# Shaping a minibinder against a Bacteroides DUF4369 protein

A tyrosine marked one end of this binding site, on a helix beside a loop studded with leucines. At the other end lay a largely hydrophobic stretch of loop and strand. The target was a DUF4369 domain-containing protein from Bacteroides, and the binder was a helical protein of 75 residues.

Target sequence: MRKLIYTFGMIVAMAMTACSNPREAVIDGEMTAEGWNGKNIELINSVTNEVISQTRIEDNEFEFRLVPDTPFIATLKIQSEDMDIPYILPVAVEMGRITVKAGMETLTTGTPLNTRLQQFMVRKSDLALPDTLSLEEYKKEFRAFIEQEIENNKDCPALVGFIKKAYLR

Starting binder: SKKKRIEKILEKAKFHLQGTPAADHVEELIEVVKNKDIEEIKKKLKIQKEKFKKSNFRYKSAIKGVELAEEILEE

All structures and outcomes here were computed, and none was measured. Each design made one or more substitutions in the parent, the best binder up to that point, and was compared with it.

## The first helix and the loop at 57

The first design was K12M. The binder's K12 had hydrogen-bonded to the backbone of target P130 and L133 while resting against L135 and Y138. The modelled interaction got stronger, and this design became the parent. Methionine gave up the hydrogen bonds but touched all of L129, P130, L133, L135 and Y138, suggesting that this greasy hollow suited a flexible, nonpolar chain. Nearby, binder K8 gained a salt bridge to target D131.

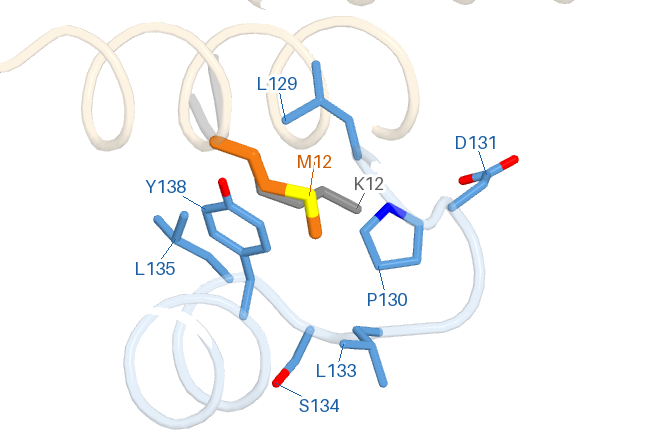
K12M among target L129, P130, L133, L135 and Y138, with the old side chain gray, the new one orange and target residues blue. Dashes in these pictures mark polar contacts in a single prediction; the text goes by what most predictions agree on, which may be fewer bonds.

F57Q replaced a binder loop phenylalanine that lay against target T106 and M121. The modelled interaction held steady, so the parent stayed. Glutamine hydrogen-bonded to T106 and met M104 backbone to backbone, perhaps compensating for the lost contact with M121.

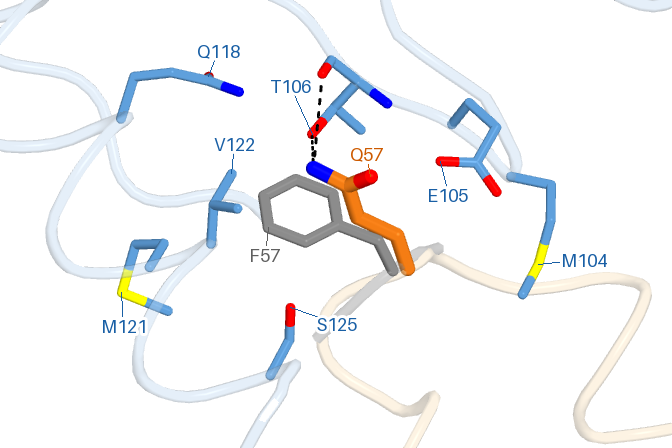
F57Q near target M104, E105, T106 and M121.

K8Q removed the lysine that paired with target D131, hydrogen-bonded to the backbone of D131 and L133, and touched S134. The modelled interaction weakened, and K8 was kept. Glutamine reached only S134, and binder R5 also lost its salt bridge to D131. A long, positive side chain probably helped hold this acidic loop against the helix.

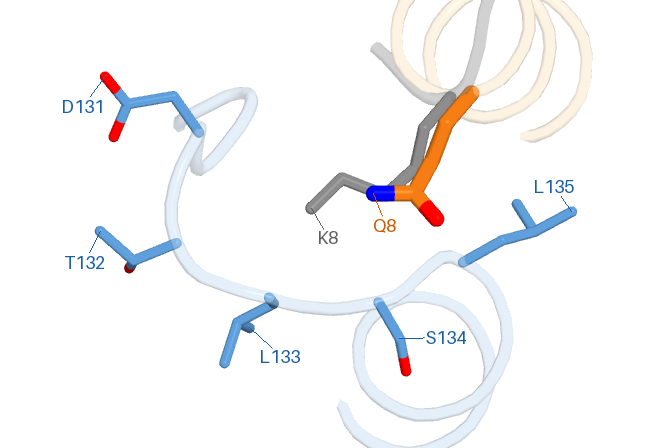
K8Q beside target D131, L133 and S134.

F57R again exchanged the ring that touched target T106 and M121. The modelled interaction was essentially unchanged, and the substitution was dropped. Arginine formed a salt bridge with E105 and a backbone hydrogen bond with M104, apparently another even trade of packing for polar contacts.

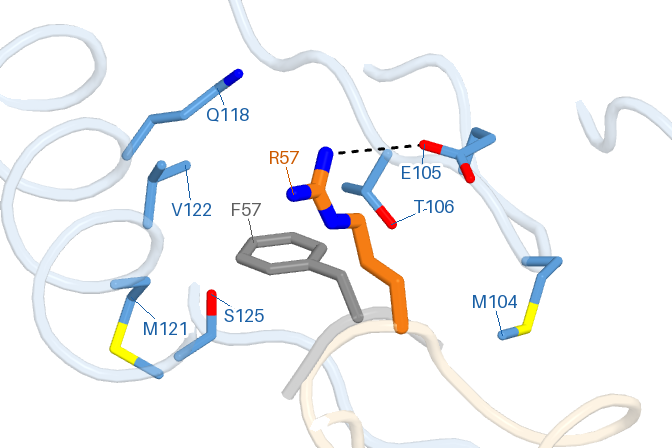
F57R near target E105, M104, T106 and M121.

## Around Y167, I85 and L129

In Q18R, the outgoing glutamine had leaned on target Y167. The modelled interaction stayed level, leaving the parent in place. Arginine hydrogen-bonded to the backbone of Y167 and R169, but such bonds at the end of the target chain may have gained little over bonds to water.

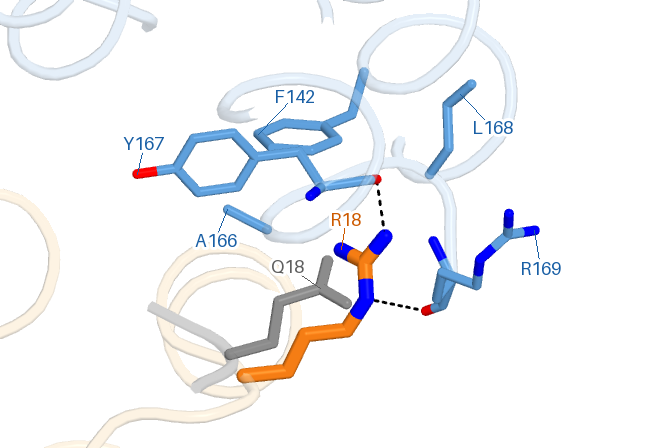
Q18R beside target Y167 and R169.

Y59H shortened an aromatic side chain on the binder's fourth helix that rested on target I85. This made no real difference to the modelled interaction and was not adopted. Histidine found no lasting contact, so the tyrosine's contribution was probably modest in this parent.

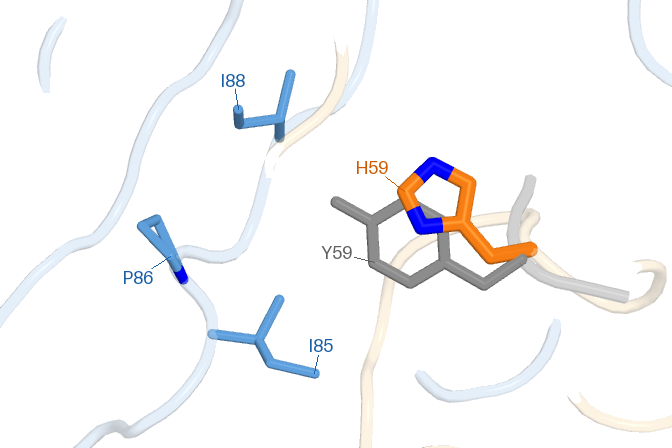
Y59H near target I85, P86 and I88.

A13F put a large ring in place of an alanine that just grazed target L129. The modelled interaction became far weaker, and alanine stayed. No reliable bound arrangement emerged, leaving no contacts to inspect. The ring may have crowded the target loop or disturbed the binder's own helix packing.

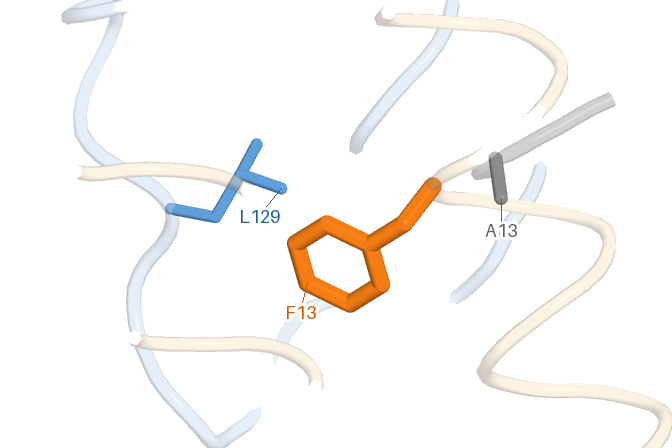
A13F next to target L129.

T20N altered a binder loop threonine that sat against target I88. The modelled interaction was much as before, and the parent carried on. Asparagine only brushed I88, which suggested that little depended on this contact.

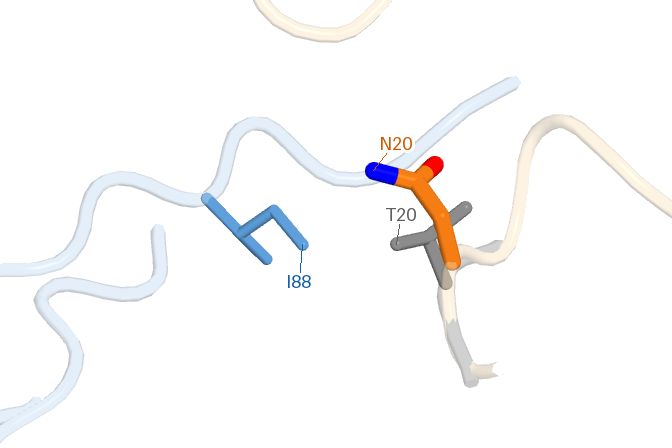
T20N next to target I88.

Q48Y enlarged a residue on the binder's third helix that scarcely reached target I85. Again the modelled interaction neither strengthened nor weakened, and the substitution was set aside. Tyrosine made no persistent target contact, although binder K51 now touched I85. Position 48 seemed too peripheral to use the added bulk.

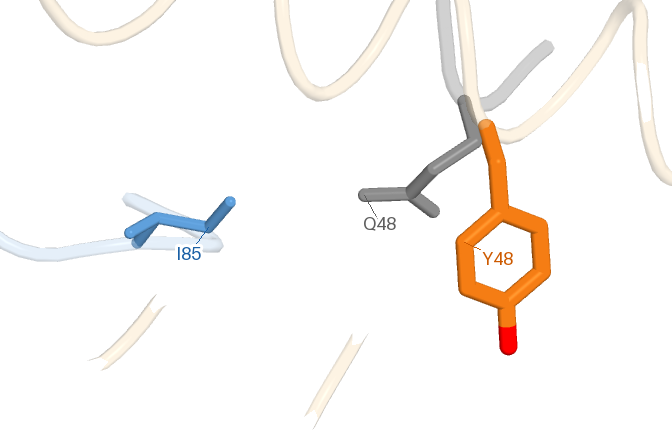
Q48Y near target I85.

## The face around Y138

M12Y+A13Y+Q18L changed the methionine in the target's L129 to Y138 hollow, the alanine near L129 and the glutamine against Y167. The modelled interaction weakened sharply, and none of the three was kept. The binder had no dependable placement on the target. A ring at 13 echoed A13F, but this design could not separate its effect from the other two.

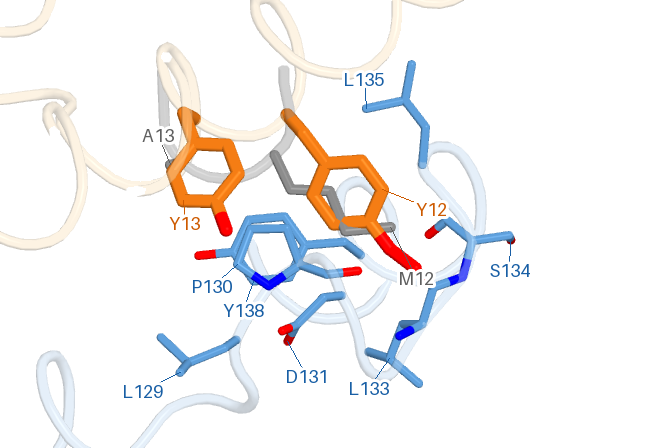
M12Y and A13Y beside target L129, P130, L133, L135 and Y138.

M12I swapped one hydrophobic residue for another where methionine spanned target L129, P130, L133, L135 and Y138. The modelled interaction got weaker, so M12 remained. Isoleucine touched only L135 and Y138, and binder R5 and K8 both lost their salt bridges to D131. Being shorter and branched near the backbone, it probably could not reach the loop as methionine did.

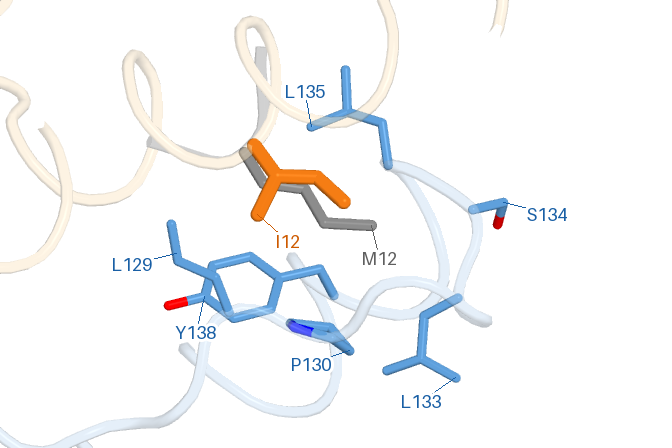
M12I among target L129, P130, L133, L135 and Y138.

H16N replaced a histidine that hydrogen-bonded to target K124 and Y138 and lay against K124, L127 and F142. The modelled interaction grew stronger, making this the new parent. Asparagine preserved the hydrogen bonds and the F142 contact, while binder I9 came to touch L129. A smaller polar group may have let the helix settle more comfortably, though the contacts did not clearly explain the gain.

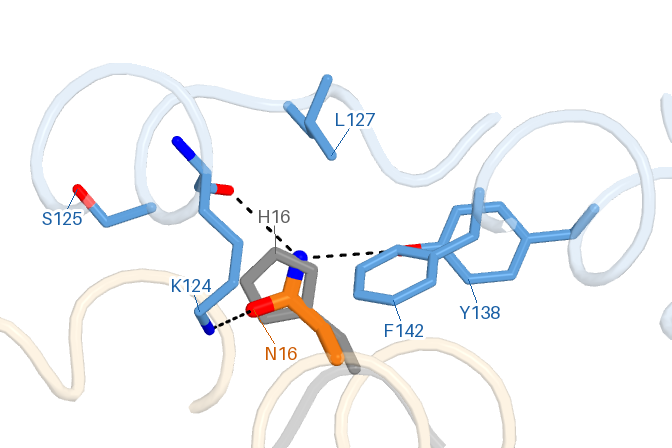
H16N among target K124, L127, Y138 and F142.

## The loop from 55 to 57 and its partners

F57Q was tried again in this parent, where the phenylalanine rested on target E105. The modelled interaction showed no clear shift, and F57 stayed. Glutamine retained that contact and hydrogen-bonded to the T106 backbone, while binder K64 lost a hydrogen bond to L127. The position again appeared tolerant.

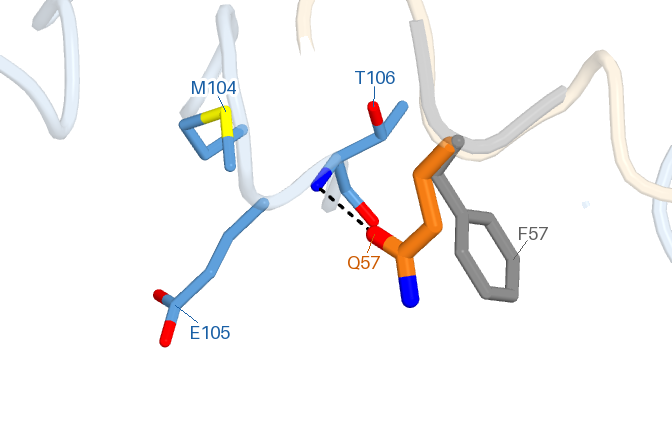
F57Q beside target M104, E105 and T106.

F15I+K54I+S55N changed both ends of the interface. Binder F15 had lain against target Y138, K139 and F142, K54 had no regular partner, and S55 had touched I85. The modelled interaction strengthened, and all three passed into the parent.

I15 kept the same neighbours, I54 reached target W36, and N55 touched Y87 and hydrogen-bonded to the I88 backbone. Binder N56 gained a backbone bond to M104, while N16 lost its links to Y138 and F142. The new hydrophobic contact and backbone bonds could plausibly have helped, but no substitution was tested alone.

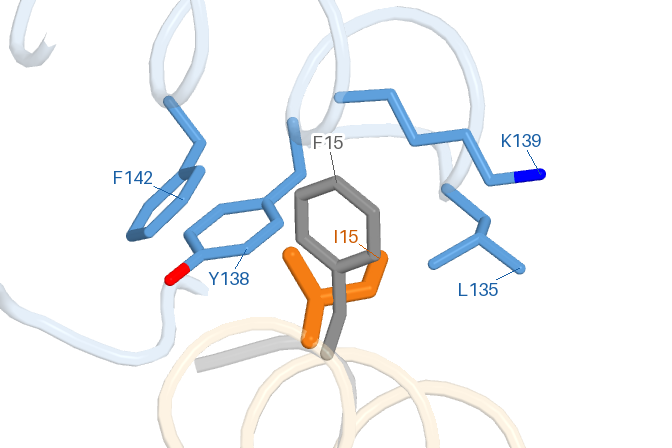
F15I against target L135, Y138, K139 and F142.

N56K replaced an asparagine that touched target M104 and E105, hydrogen-bonding to E105 and, through its backbone, to M104. The modelled interaction remained comparable, and N56 was retained. Lysine kept the packing and the backbone bond but formed no salt bridge with E105. The main chain may have mattered more than the side chain here.

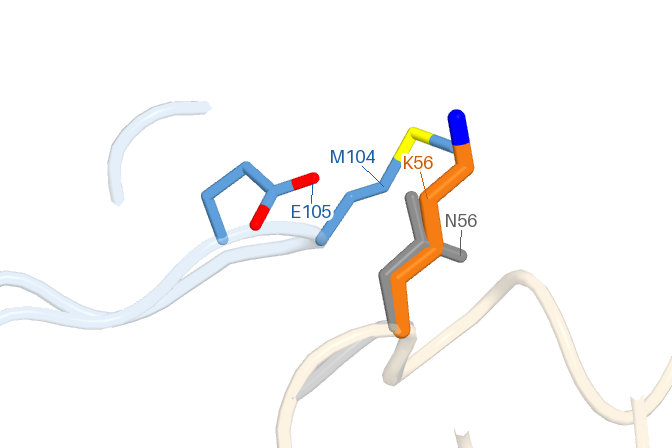
N56K beside target M104 and E105.

R5Q+P21L+N55Y replaced the arginine paired with target D131, the proline against P86, and the asparagine that met Y87 and the I88 backbone. The modelled interaction came out much weaker, and the parent stood.

L21 touched target P86 and I88, and Y55 spread over M83, I85, P86 and Y87, moving its hydrogen bond to the I85 backbone. However, Q5 had no stable contact, and binder K8 lost its D131 salt bridge too. Releasing that loop may have outweighed the added packing, although the three effects could not be separated.

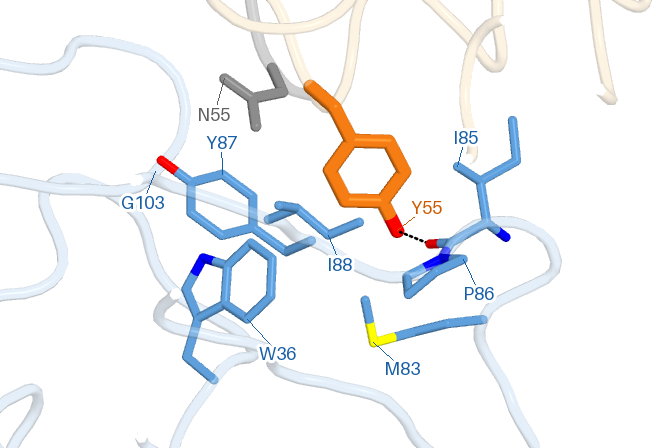
N55Y near target M83, I85, P86, Y87 and I88.

## What this target wants

The best design carried K12M+F15I+H16N+K54I+S55N. Its modelled interaction was far stronger than that of the starting binder, and its interface was predicted with confidence.

Final binder: SKKKRIEKILEMAKINLQGTPAADHVEELIEVVKNKDIEEIKKKLKIQKEKFKINNFRYKSAIKGVELAEEILEE

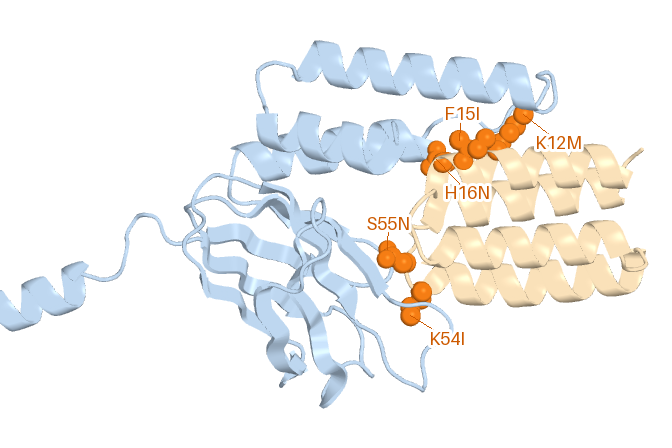
The final complex, with the target pale blue, the binder pale orange and side chains that differ from the start shown as orange spheres.

The predictions favored a first helix fitted closely to the target between K124 and F142. That meant lysine at binder position 8, alongside R5, facing target D131. It also meant a long, flexible hydrophobic chain at 12, alanine at 13, and a compact hydrogen-bonding residue at 16 facing target K124.

As a group, the predictions also favored isoleucines at 15 and 54, against target Y138 and W36, and asparagine at 55, bonded to the I88 backbone. Binder positions 18, 20, 48, 56, 57 and 59 tolerated the alternatives tried, with no predicted benefit.

The changes to avoid were an aromatic ring at 13, a shorter branched chain at 12, and a neutral replacement for K8. Every weaker design with interpretable contacts had lost salt bridges to target D131, making that loop the part of the predicted interface most worth protecting.